# A minibinder for Mesorhizobium nodulation protein A

The target is nodulation protein A from Mesorhizobium sp., possibly a single domain of it.

Target sequence: MRSAVQWRLCWENDLQLTDHVELSDFFRKIYGRIGSFDAKPFEGGRSWAGARPEVRLIASDAQGIAAHVGILRRFIKVGEVDFLVAELGLYGVRPDLEKLGISFSMRMVHPVLQQLAVPFAFGTVRHAMRSHVERFCREGIAAIVPGVKVRSSRANVHHDLPSTRLEDVIVLVSPIGRSIDEWPPGDVIDRNGSEL

The site combines the target's N-terminal strand with a loop and the helix that follows it, offering exposed backbone, hydrophobic patches and basic side chains. The binder is a helical protein of 93 residues.

Starting design: SLDELINNYALIDLILYILSFFYSKKELKKIEKELEKAVESPEKIIKVFVKYFGPKISNKDIIEKNSELKRAINYLLDYGYGSYFWKFLDEYK

Modelled complex:
Amino acid sequence: MRSAVQWRLCWENDLQLTDHVELSDFFRKIYGRIGSFDAKPFEGGRSWAGARPEVRLIASDAQGIAAHVGILRRFIKVGEVDFLVAELGLYGVRPDLEKLGISFSMRMVHPVLQQLAVPFAFGTVRHAMRSHVERFCREGIAAIVPGVKVRSSRANVHHDLPSTRLEDVIVLVSPIGRSIDEWPPGDVIDRNGSEL
Amino acid sequence: SLDELINNYALIDLILYILSFFYSKKELKKIEKELEKAVESPEKIIKVFVKYFGPKISNKDIIEKNSELKRAINYLLDYGYGSYFWKFLDEYK
């Protein structure tokens, strides 16, 4: 596949040091556009900021890494209910591929999520992205959970900041073989760790 | 393989992005279901693409005015899928 993007599933245990260096370079370029603070976790060849993915979907083309999404099974607490989800995060698309429909989708990750055998996929996005994810939700693939905040630990690279934070973000969930009505009630979601 | 399935869904996503310039959200929902039935075969996926894009290929105003659309079409054709596309486009006519 000469000029085309090809996705592959990569378990974290199979990544080599050279993979981490290449990914860290990719993430520094993407998150560096937001600011030097956002790129800092990826210094020194580190290919994750907070929580480390369990598995990654990595797209490559002739120019190198083109896109990435990380997946991590973890227990979260929603209100009083502690349960297993697959968190999706550590998302990136190389700038020359923006607005080409190359980024990940729930449709694309769904077979992986079914293999992981979790009741829900879970993710957080910035409020600036609301219009993009609302359009996505109207297609019936995912739902926004309204009126919630997320408690997370900070990435250890940010040692001079508070160890936990309560974030006002958009929470996006996708049921895997069940109804969205089975999502528990609660005003606070405890990530029980750092953001993916 | 799981990698093949992942890439077939990525192809469907690209096709739905391209068709979104020509079809309503309601129509795209129907097209999506047809594409999902074809998910195990890139050849069948492209056949569905030609079914819905073939009637729109002469819509030069939309295609020429939208560089993102042109880039997406060219990106799809630069895959090995171009041969399937031209084959089925000829058959469509």

All structures and changes in binding described here come from computational prediction, with no laboratory measurement.

## Step 1: R71E and Y79Q

Changing R71 to glutamate and Y79 to glutamine, both in binder helix 5, gives a large predicted loss against the starting design. Originally, R71 hydrogen-bonds to the backbone of target D96 and rests on target L100, while Y79 lies against target A4. The variant has no reliable placement, and this step cannot separate the two changes.

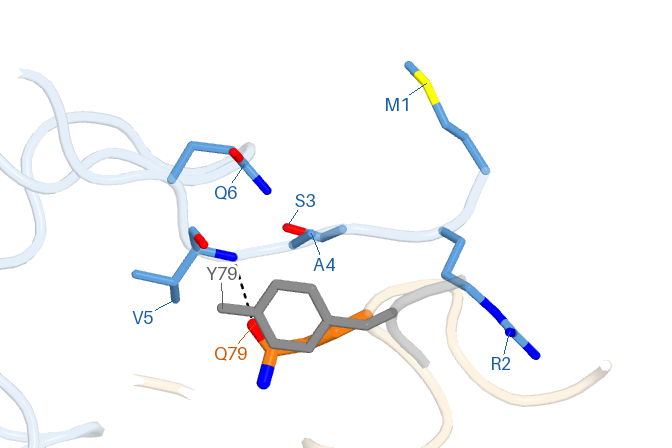
Y79Q near target M1 through Q6, with the old side chain gray, the new one orange and target residues blue. The close-ups each come from a single predicted structure, whose polar contacts are dashed; a bond that most other predictions lack is treated as absent in the text.

## Step 2: Y75F and Y79Q

Y75F with Y79Q ranks far worse than the start. Binder Y75 sits among target A4, V5, L97 and I102 and hydrogen-bonds to the V5 backbone. Phenylalanine keeps the ring without the hydroxyl, but the modelled complex is too uncertain to show what either new side chain does.

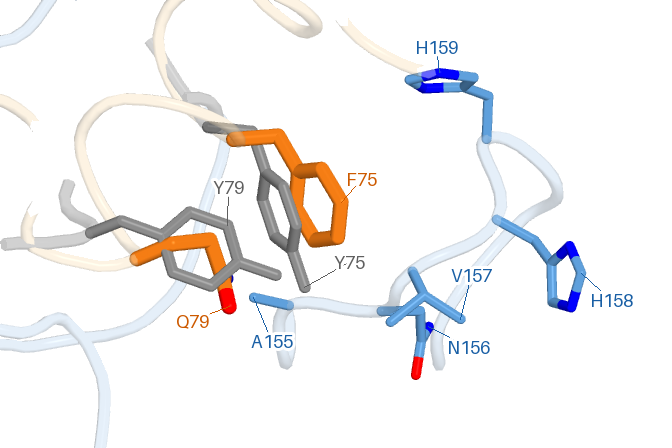
Y75F and Y79Q in overlaid binders, with target A155 through H159.

## Step 3: Y79Q

On its own, Y79Q is expected to reduce affinity sharply. The ring that covers target A4 is removed, and the binder no longer docks convincingly. This change could therefore be enough to explain both earlier losses.

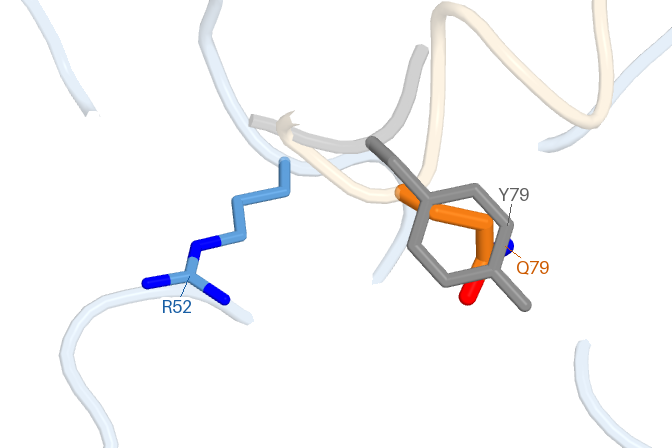
Y79Q in overlaid binders, with target R52.

## Step 4: L2I and Y79Q

The pair L2I and Y79Q is far inferior by the score, so the start remains the best design so far. L2, in binder helix 1, touches target L9, P111 and V112. Isoleucine is similarly hydrophobic, but no dependable binding mode emerges with Q79 alongside it.

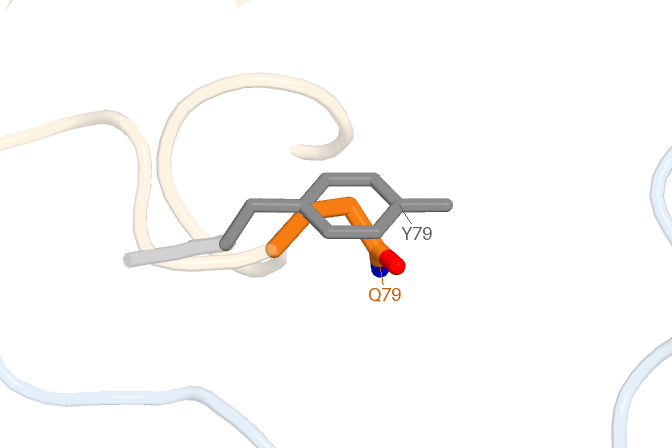
Y79Q in overlaid binders, with no target residue near enough to draw.

## Step 5: L2I and R71E

Combining L2I with R71E gives a predicted gain, and both are carried forward. Binder I2 keeps target L9 and V112 but leaves P111. Binder E71 gives up the bond to target D96 and only grazes K99 and L100. Elsewhere, binder D13 gains hydrogen bonds to the backbone of target F104 and S105.

An acid may suit the surroundings of target K99 better than arginine does, although this step cannot assign the gain to either change.

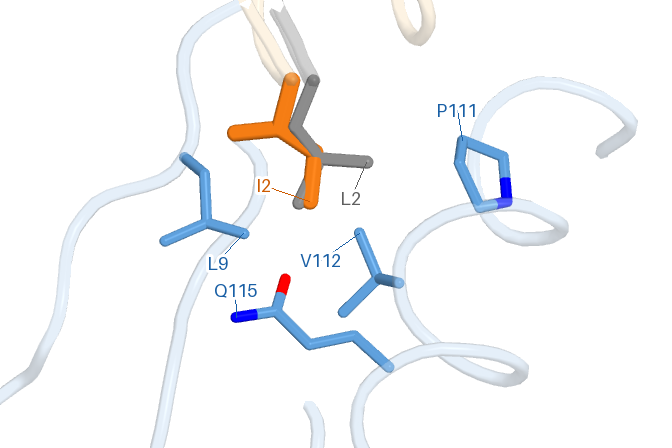
L2I beside target L9, P111, V112 and Q115.

## Step 6: Y75F

Y75F ranks about level with the best design so far and is not kept. Binder F75 loses the hydrogen bond to the target V5 backbone, yet its ring lies against target R2 and V5. The hydroxyl appears dispensable in this setting.

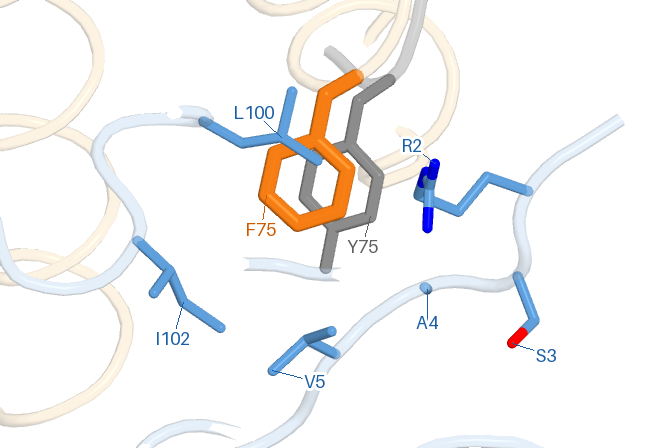
Y75F among target R2 through V5, L100 and I102.

## Step 7: D3E

D3E, in binder helix 1, is expected to hurt and is dropped. Either acid touches target R8 and bonds to the target L9 backbone, so the local contacts do not explain the loss. The longer side chain may shift the helix, since binder N7 leaves target Q6 and binder D13 loses its bond to target F104.

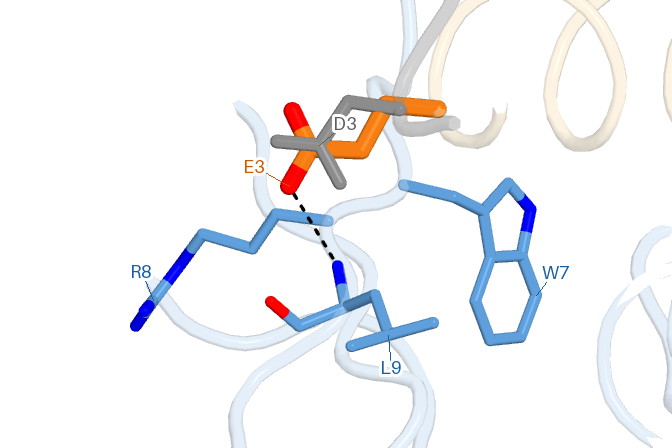
D3E beside target W7, R8 and L9.

## Step 8: Y79Q

Added to the design carrying I2 and E71, Y79Q ranks slightly better and is kept. Binder Q79 stays against target A4 and takes over the hydrogen bond to the target V5 backbone from binder Y75. Binder D78 also gains a bond to the target R2 backbone.

An amide is a natural partner for exposed backbone, but context matters. The same change gives a large predicted loss with only L2I or only R71E, which suggests that it needs both.

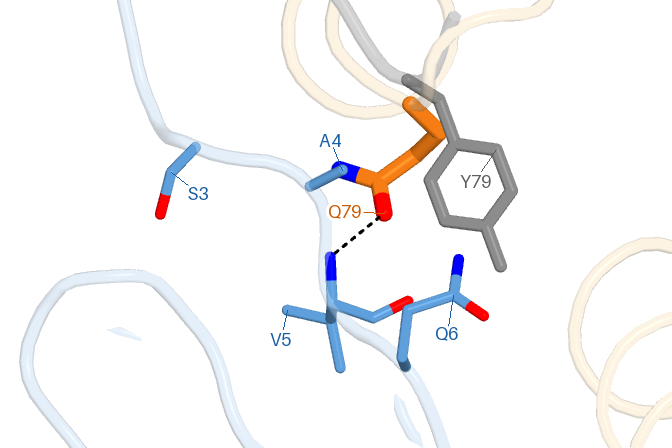
Y79Q beside target S3, A4, V5 and Q6.

## Step 9: N7E

A large predicted loss follows N7E in binder helix 1, and asparagine stays. Binder N7 touches target Q6 and W7 and hydrogen-bonds to the W7 backbone. Glutamate merely rests on W7, while binder I6 comes away from target W7, L9 and M108. Being longer and lacking the amide's donor group, glutamate probably cannot hold the helix against the strand in the same way.

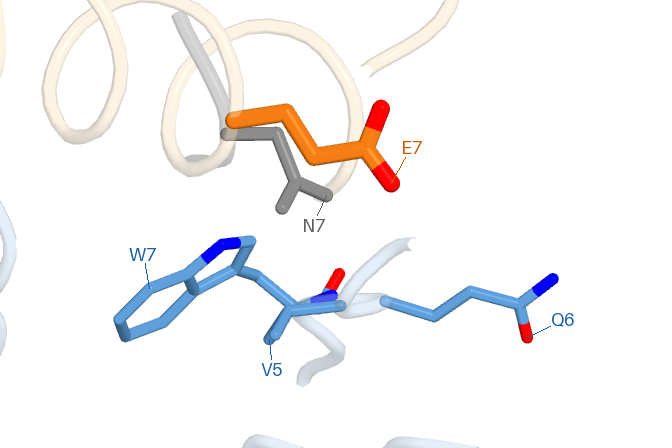
N7E beside target V5, Q6 and W7.

## Step 10: K29R

K29R, in binder helix 2, ranks far worse and is discarded. The lysine hydrogen-bonds to the backbone of target E139, whereas the arginine variant cannot be placed with confidence. Since the charge is unchanged, the bulkier end of arginine may be the difficulty.

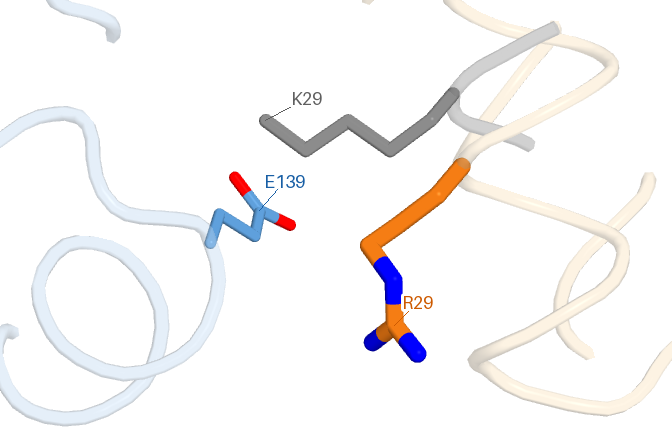
K29R beside target E139.

## Step 11: K25D

K25D, also in helix 2, is expected to enhance affinity and joins the best design so far. Binder K25 puts a positive charge near target R138, and aspartate forms a salt bridge with that arginine instead. Turning repulsion into attraction is the likely reason for the gain. Binder L14 also reaches target G101, and binder E68 forms a salt bridge with target K99.

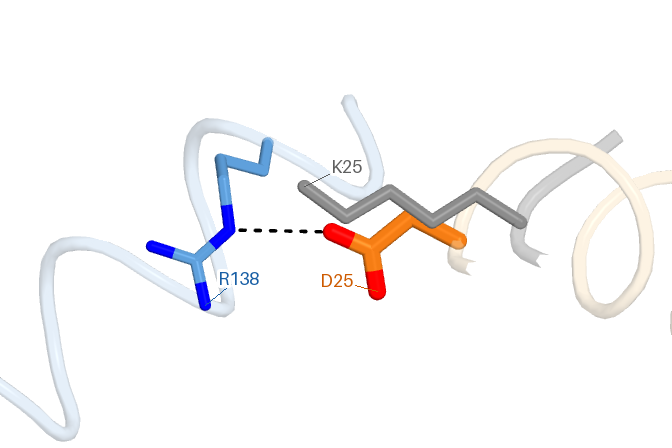
K25D beside target R138.

## Step 12: I12D

With I12D in helix 1, the design is far inferior by the score, so isoleucine stays. Binder I12 only brushes target R107, and the aspartate variant has no trustworthy position on the target. Despite the nearby positive charge, an acid may disrupt hydrophobic packing that supports the binder's own fold.

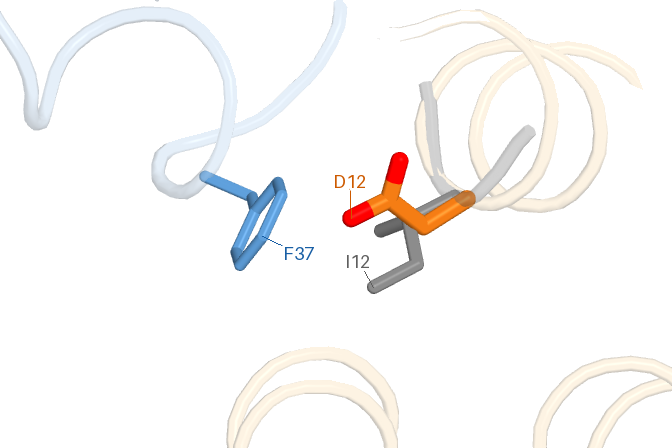
I12D in overlaid binders, with target F37.

## Step 13: Q79I

Q79I leaves predicted binding essentially unchanged and is not adopted. Isoleucine cannot make glutamine's hydrogen bond to the target V5 backbone, but it leans on target A4, and binder Y75 resumes that bond. The exchange may explain the even result.

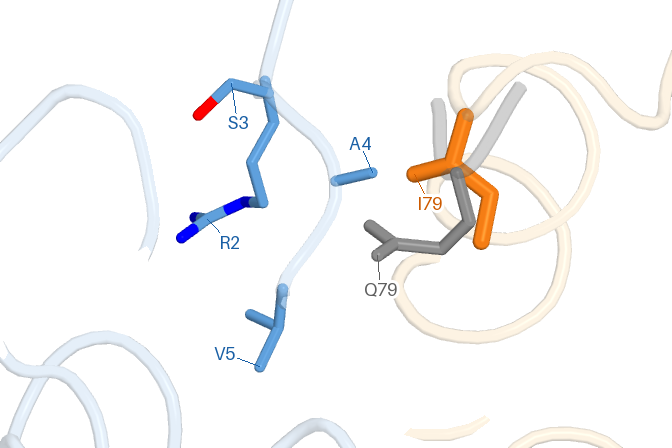
Q79I beside target R2, S3, A4 and V5.

## Step 14: L5E and Y75F

Together, L5E and Y75F rank worse, and neither is kept. Binder E5, in helix 1, still touches target P111, and binder F75 retains the tyrosine's packing partners while adding target I102. Binder I6, however, loses target L9. A charge against nonpolar proline is a plausible cause, given that Y75F is neutral in step 6, but neither change is tested alone in this background.

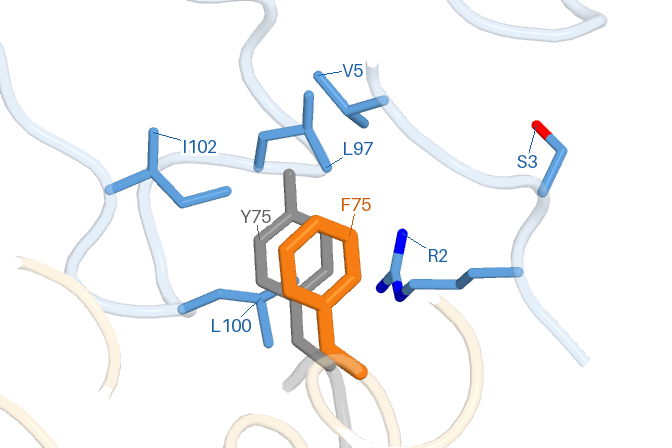
Y75F among target R2, S3, V5, L97, L100 and I102.

## Step 15: I15L

I15L, in binder helix 1, brings a slight predicted gain and is carried forward. Neither side chain makes lasting contact with the target. Binder D78 now packs against target R2, while binder L16 leaves target F104. These shifts offer no clear explanation, though leucine's greater preference for helices might contribute.

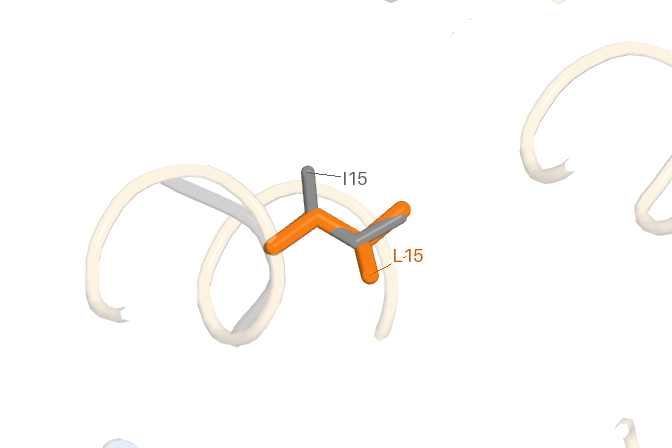
I15L, with no target residue near enough to draw.

## Step 16: N7E

Repeated with D25 and L15 present, N7E is again expected to hurt badly and is rejected. The amide that bonds to the target W7 backbone is gone, and this time the whole binding mode is uncertain. The intervening gains do not appear to compensate.

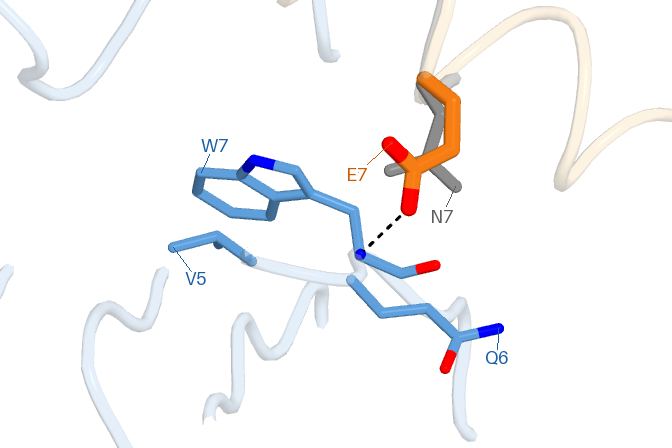
N7E near target V5, Q6 and W7.

## Step 17: E40D

E40D makes no appreciable difference to the ranking and is not kept. The position lies in a binder loop, where neither acid consistently touches the target. Contacts shuffle elsewhere, with binder I2 trading target L9 for P111, to no evident net effect.

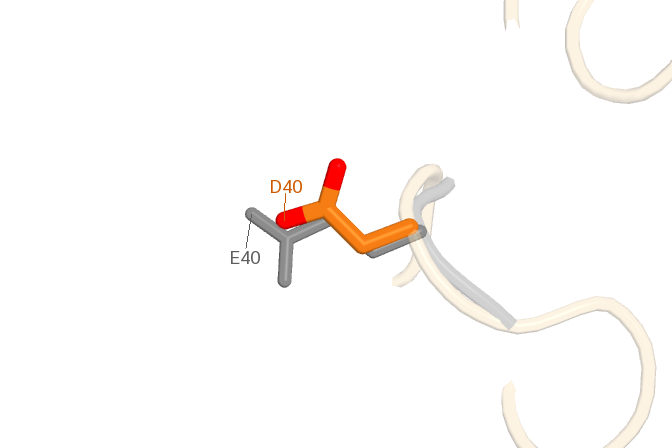
E40D, with no target residue near enough to draw.

## The resulting design

The best design overall comes from step 15 and carries L2I, I15L, K25D, R71E and Y79Q. It ranks far better than the start, and its interface is predicted with confidence.

Final sequence: SIDELINNYALIDLLLYILSFFYSDKELKKIEKELEKAVESPEKIIKVFVKYFGPKISNKDIIEKNSELKEAINYLLDQGYGSYFWKFLDEYK

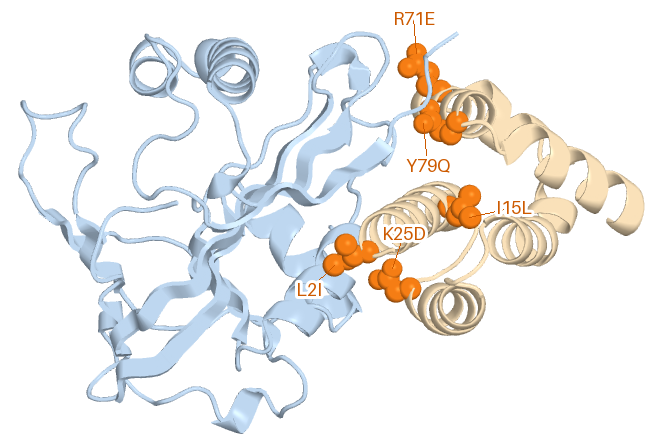
The whole final complex, with the target pale blue, the binder pale orange and side chains that differ from the start as orange spheres.

## What the predictions favor

Binder helix 1 carries the center of the modelled interface. The predictions favor hydrophobic side chains at binder positions 2, 5 and 6, against target W7, L9, M108, P111 and V112. Short polar residues, binder D3 and N7, bond to the backbone of the target strand. Binder Y9, D13 and Y17, never varied here, engage the target's loop and helix from K99 to P111.

Around this center, acids suit the target's basic residues: binder D25 pairs with target R138, binder D13 and E32 with target R107, binder E68 with target K99, and binder E71 with target R2. Helix 5 covers the target's N-terminus with an aromatic ring at binder position 75. At binder position 79, glutamine or isoleucine serves when I2 and E71 are both present.

The predictions argue against glutamate at binder positions 3 and 7, and possibly 5, as well as aspartate at 12, lysine at 25 and arginine at 29. They also disfavor Q79 without both of its accompanying changes.